How can a binder grip a surface where greasy and aromatic side chains lie among lysines, arginines and a few acids? That is the problem posed by this site on the ribonuclease P protein component of a Bacteroidales bacterium. All structures and binding outcomes here are computed, not measured.

The target: MYKFPKSERLCSKIEIAKLFSSKDGFLNYPLSVKFHVNESQSPKVKLVIVSPKKYQRLSISRNRIKRLIREAYRLNSQEIKDFSSGNKINIYFAFSFVSQQMVEFDKINIVVSKSLTRIINELKQRIENNNQIDK

The starting nanobody: QVQLQESGGGLVQAGGSLRLSCAGSGRSISYYTMAWFRQAPGKEREFVSSISPRYGITVYRDSVKGRFTIARDNAANAVYLQMNSLKPEDTAVYYCAALSFRTYYFYWGQGTQVTVSS

Predicted starting complex, target first:
Amino acid sequence: MYKFPKSERLCSKIEIAKLFSSKDGFLNYPLSVKFHVNESQSPKVKLVIVSPKKYQRLSISRNRIKRLIREAYRLNSQEIKDFSSGNKINIYFAFSFVSQQMVEFDKINIVVSKSLTRIINELKQRIENNNQIDK
Amino acid sequence: QVQLQESGGGLVQAGGSLRLSCAGSGRSISYYTMAWFRQAPGKEREFVSSISPRYGITVYRDSVKGRFTIARDNAANAVYLQMNSLKPEDTAVYYCAALSFRTYYFYWGQGTQVTVSS
């Protein structure tokens, strides 16, 4: 049974607002990705999943894509959790589904996996180049 | 709202190169993730590449990685797609797109034809 624990869900209105005002993001179609990071001695990785009504009008379709994204995250999240812990950084991010067409799990799994790797690689570059993670 | 116009398409031999341009007007592209999509006849439009608005994070579909390069020039209000080592399967209409992270709305250009002959 797949579980997406509450400790990994981004629930604070303030944190969500900070995340969506963040200038860090990219498009790995069909996912729009936003992320926000800061230094922490007790690092956390938290995710929010968005399925805008303009792309999937039916609530059953929005709930299905959210379940698929949660499942893909659970299966692919260990590396980004290890990265967060090893580098003492909080990583907060959003996956937003921006396609009118539903996708199957195999597709979303690849896109989620590659999106997480992209976040890690971007943060590695920042650490190597100027060590500028939010103070 | 941003308006987008592609150019630089054409006919090229396999193995050749083309550089597509996408000119933005009405609003600065600096606010958007810019992307290229393509659509071959009888197929669905597919994602090719994107570049983020501030830090230039690039994403490529696997079949074009290493051959195509997306670049943004905010001063010229333009985005480019350098396409090298072109293959017949790259034949498609290429579309420039701008995505607002705030509204999730895509703004599309008119498209430019790329034809790769063997």

Numbering runs sequentially along each chain, without an antibody scheme. Every mutation is in the binder, and each variant is compared with the template, the best design so far.

Binder Y104, in CDR3, lies against target V50, P52, S96 and V98, and hydrogen-bonds to S96 and, through its backbone, to target Y55. What is the verdict on Y104R? Unfavourable, with weaker predicted binding. Arginine keeps both hydrogen bonds but loses V50 and P52, and two contacts elsewhere disappear. This largely nonpolar patch probably suits a ring better than a charged chain.

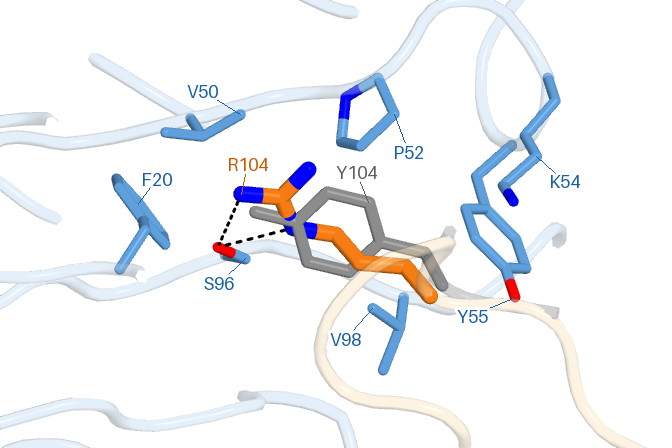
Y104R near target V50, P52, Y55, S96 and V98, with the old side chain gray, the new one orange and target residues blue. Each close-up shows one of several predicted models, with close polar atoms joined by dashes; the text counts only contacts that most of the models share.

The binder's own Y55, in CDR2, rests against target D24. Does Y55H improve binding, or is it a liability? Neither; it is predicted to be neutral. Histidine hydrogen-bonds to D24, apparently a fair exchange for the tyrosine's contact.

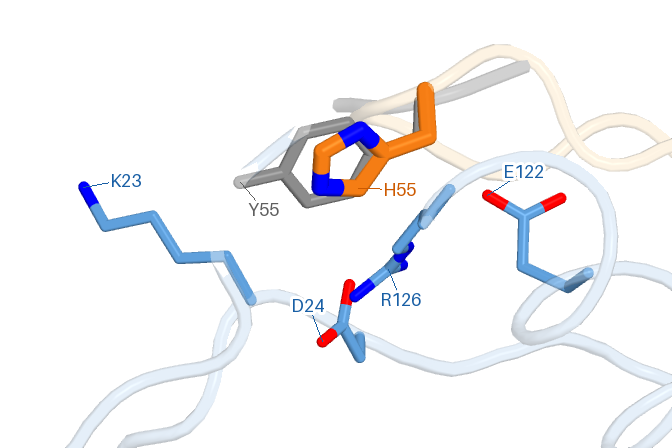
Y55H near target K23, D24, E122 and R126.

F106, in CDR3, touches target L27, Y29, Y55 and V98. Is the F106V variant a weaker or stronger partner? Far weaker, the prediction suggests. No reliable bound arrangement emerges, so new contacts cannot be read. Valine is probably too short to bridge these hydrophobic residues.

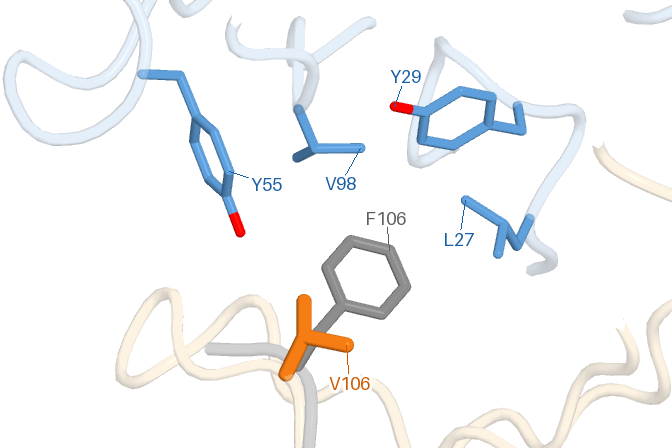
F106V laid onto the template's pose, near target L27, Y29, Y55 and V98.

S52, in CDR2, sits against target F26. Does S52L raise binding? It doesn't; predicted binding falls steeply. The complex cannot be placed with confidence. Leucine might seem a good neighbour for phenylalanine, but there may be no room for it.

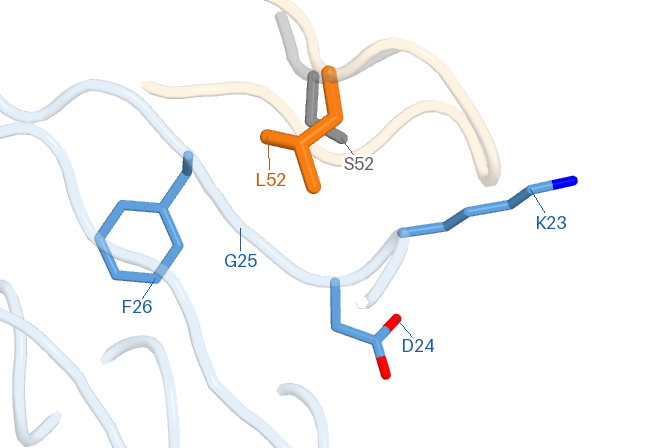
S52L near target K23, D24, G25 and F26.

S50, also in CDR2, touches target L27 and hydrogen-bonds to its backbone. With S50Y, would the binder hold on more firmly? No, much less firmly, by prediction. No trustworthy pose is found. Plausibly, a bulky ring cannot reproduce serine's close fit against the target's main chain.

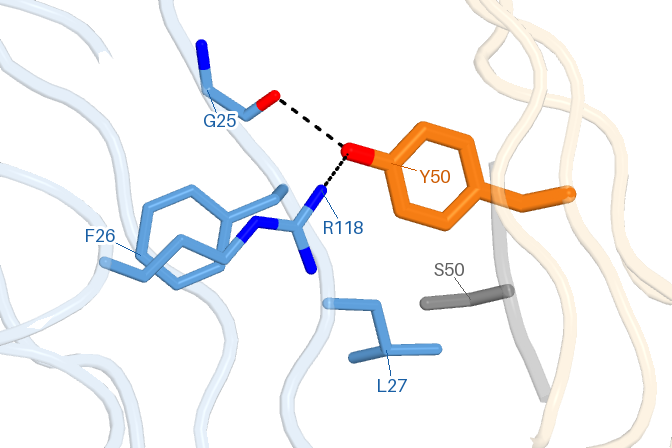
S50Y near target G25, F26, L27 and R118.

S50G removes the side chain that meets target L27. Is its effect on affinity enhancing, neutral or detrimental? Strongly detrimental in the model. Glycine makes no lasting target contact, and a new touch between binder E44 and target Q101 does not compensate. Smallness alone seems insufficient, which points to the serine hydroxyl.

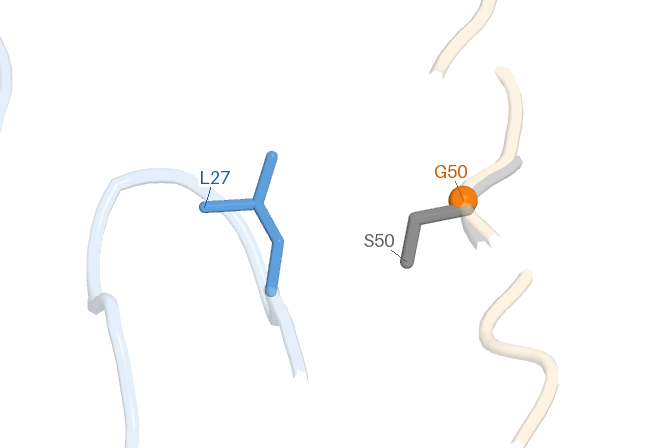
S50G beside target L27.

V59, in CDR2, lies against target F26 and N28. What is the verdict on V59H? Very unfavourable, with much weaker computed binding. Histidine keeps both neighbours and even hydrogen-bonds to the L27 backbone, while binder I57 loses target F35. The contacts do not readily explain so large a drop, though the polar ring may disturb the loop's seating.

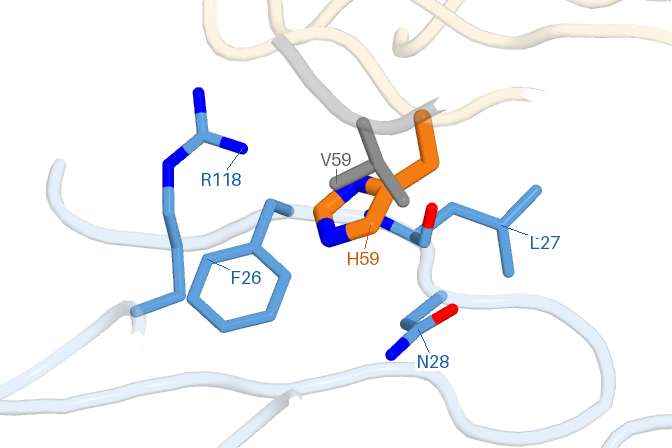
V59H near target F26, L27, N28 and R118.

S50D replaces the hydroxyl bonded to the target L27 backbone with a carboxylate. Does it help, or is it a liability? It is predicted to be a severe liability. The binder finds no dependable pose. Aspartate is larger, costly to bury and normally unable to donate a hydrogen bond, any of which could spoil the fit.

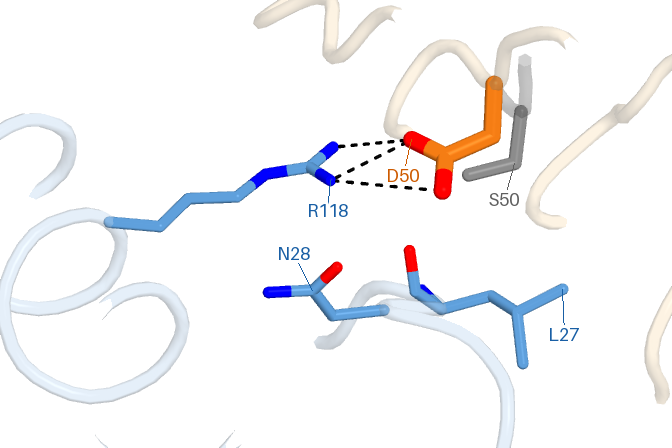
S50D near target L27, N28 and R118.

L99, in CDR3, touches only target L27. Is the L99V variant a weaker or stronger partner? Apparently neither, as modelled. Valine just grazes L27, so the leucine's contact probably contributes little.

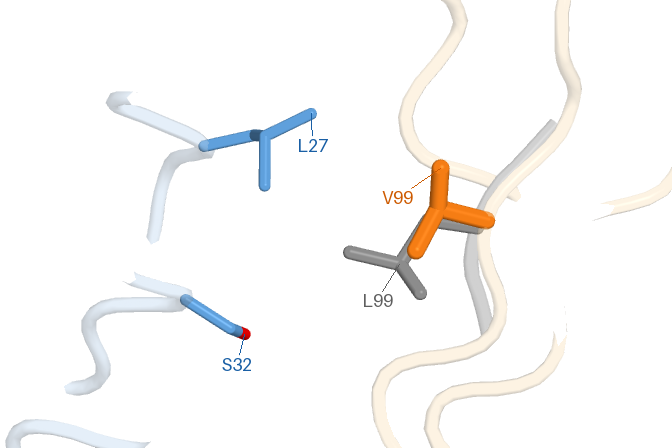
L99V near target L27 and S32.

S50N offers an uncharged amide in place of the hydroxyl at the target L27 backbone. Does it raise binding? It doesn't; it sharply lowers predicted binding. Again the pose is uncertain. With tyrosine, glycine and aspartate faring as poorly, the position seems to need both serine's size and its hydrogen-bonding geometry.

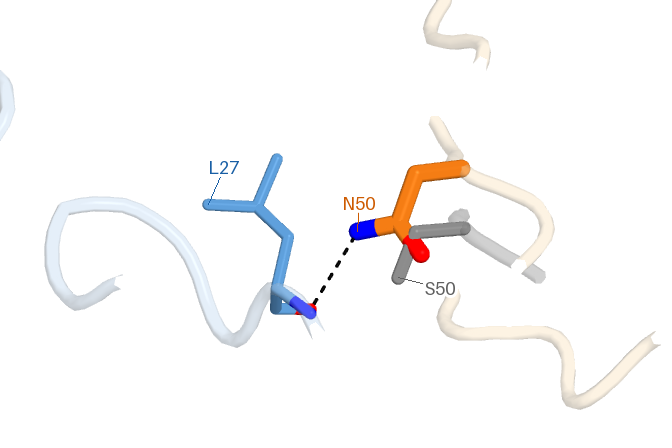
S50N beside target L27.

Binder Y55 still rests against target D24. With Y55R, would the binder hold on more firmly? Yes, it is expected to. Arginine forms a salt bridge with D24 and touches K23. Binder S52 trades its F26 contact for a hydrogen bond to the target G25 backbone, binder T33 reaches L27, and binder E44 loses its bond to Q101. Since histidine's hydrogen bond brings no gain, the charge pairing is the likely advantage, despite the like charge of target R126 nearby. This variant becomes the template.

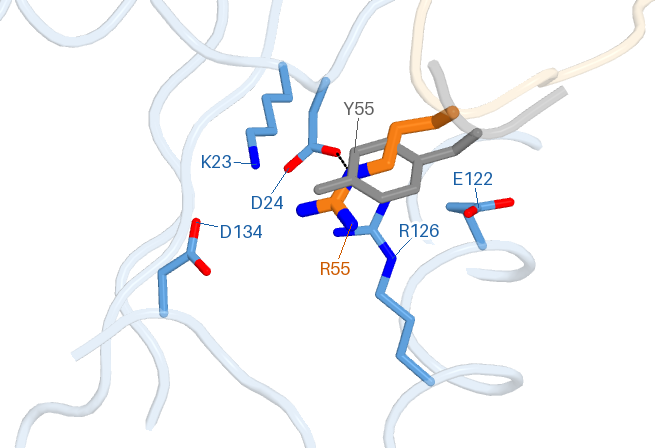
Y55R near target K23, D24, E122 and R126.

L99F puts a ring where leucine touches target L27. Is the effect on affinity enhancing, neutral or detrimental? Enhancing, as computed. Phenylalanine keeps L27 and adds target S32 and V98, although binder S50 fits less closely against L27. The ring probably fills space that leucine and valine leave empty. The template now carries Y55R and L99F.

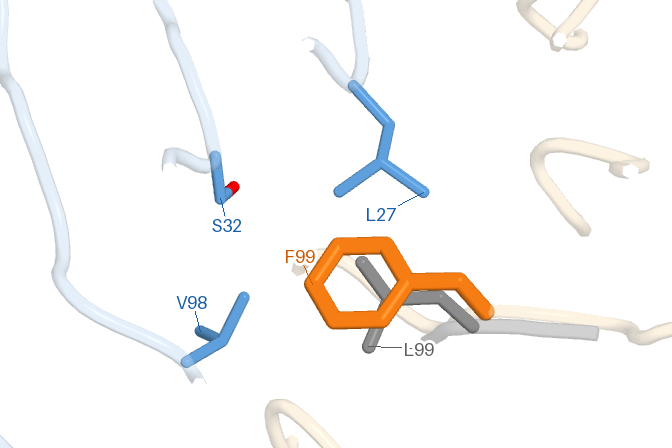
L99F near target L27, S32 and V98.

The new F99 spans target L27, S32 and V98. What is the verdict on F99Y? Neutral; predicted binding is essentially unchanged. Tyrosine keeps those neighbours and hydrogen-bonds to S32. That bond may only repay the cost of taking the hydroxyl out of water, and F99 stays.

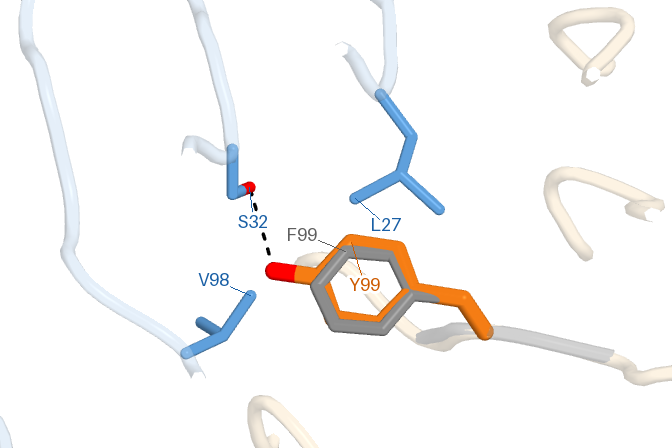
F99Y near target L27, S32 and V98.

F101, in CDR3, lies against target G25, F26 and K34. Does F101W improve binding, or is it a liability? Neither, according to the prediction. Tryptophan adds target S32 and V33, but binder F99 loses L27, so the gain and loss may cancel.

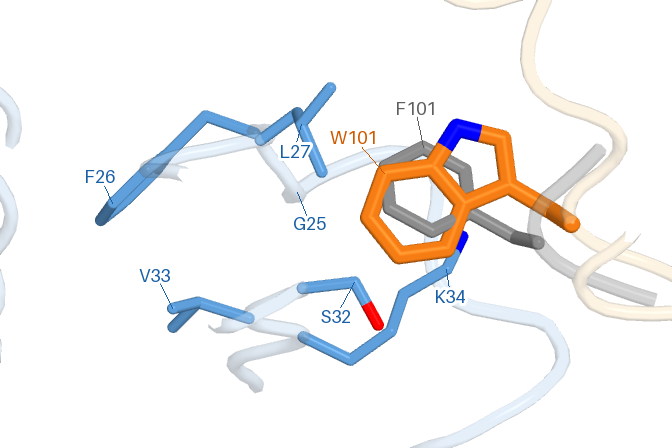
F101W near target G25, F26, S32, V33 and K34.

F101Y adds a hydroxyl to the same ring beside target G25, F26 and K34. Is this variant a weaker or stronger partner? Neither, it appears from the model. Tyrosine hydrogen-bonds to the F26 backbone and still touches F26 and K34, but loses G25. All three aromatics seem to serve about equally.

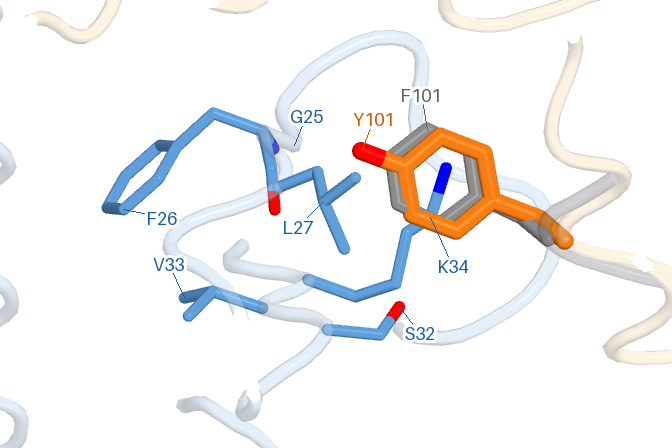
F101Y near target G25, F26 and K34.

A35, in CDR1, only brushes target L27. Does A35P raise binding? It doesn't; computed binding is flat. Proline meets L27 more fully, and binder Y105 reaches target K54, but these additions are presumably too small to matter.

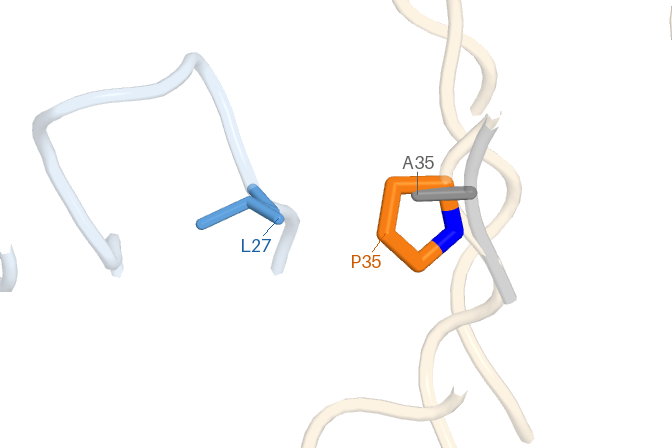
A35P beside target L27.

I57, in CDR2, touches target F26, F35, R118 and E122. With I57L, would the binder hold on more firmly? No, about as firmly as before, by prediction. Leucine loses R118 but keeps the rest, suggesting that either branched hydrophobe can cover the two phenylalanines.

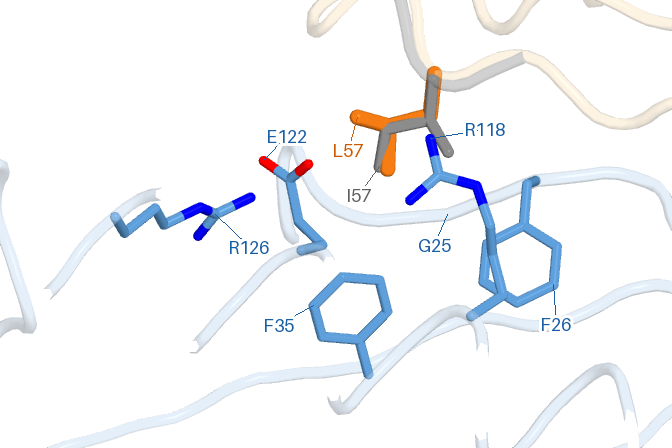
I57L near target F26, F35, R118 and E122.

R54, in CDR2, lies against target K23, positive charge beside positive charge. Is R54T enhancing, neutral or detrimental for affinity? Neutral in the model. Threonine keeps the contact without the like charge. Any repulsion is probably mild, perhaps screened by water.

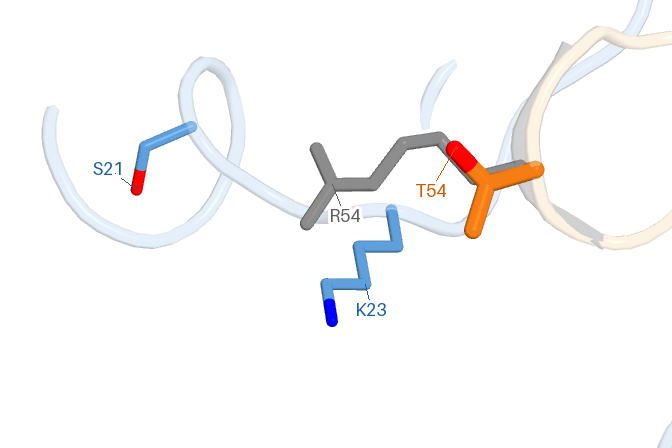
R54T near target S21 and K23.

The best design overall carries Y55R and L99F. It is predicted to bind far better than the starting nanobody, with a confidently modelled interface.

Its sequence: QVQLQESGGGLVQAGGSLRLSCAGSGRSISYYTMAWFRQAPGKEREFVSSISPRRGITVYRDSVKGRFTIARDNAANAVYLQMNSLKPEDTAVYYCAAFSFRTYYFYWGQGTQVTVSS

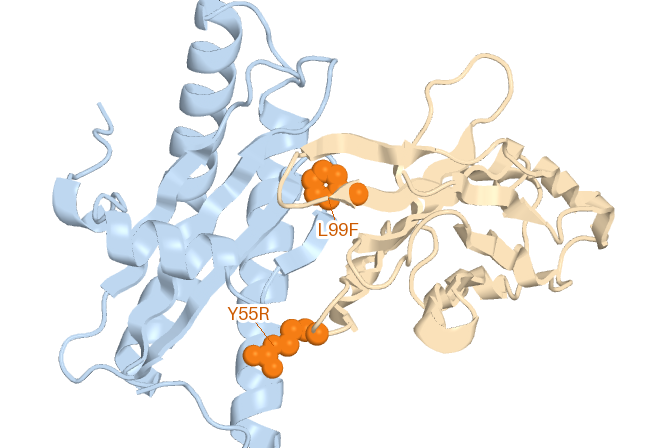
The whole final complex, with the target pale blue, the binder pale orange and the side chains changed by Y55R and L99F as orange spheres.

What, then, does this target want from a binder? The predictions favour aromatic cover of the surface around target L27, Y29, V50, P52 and V98, supplied by binder F106, Y104 and phenylalanine or tyrosine at 99. Any of the three aromatics tested serves at 101. Along the target's G25 to N28 strand, they favour small binder residues: S50 and S52 bonded to the backbone, with V59 alongside. Isoleucine or leucine at 57 covers target F26 and F35, and arginine at 55 pairs with target D24. Binder F37 and F47 against target Y29, and binder D62 paired with target K114, also contribute contacts but are untested.

The predictions argue against replacing S50, putting leucine at 52 or histidine at 59, and giving up the rings at 104 and 106. An extra hydrogen bond, or the removal of a like charge, does not by itself promise better predicted binding.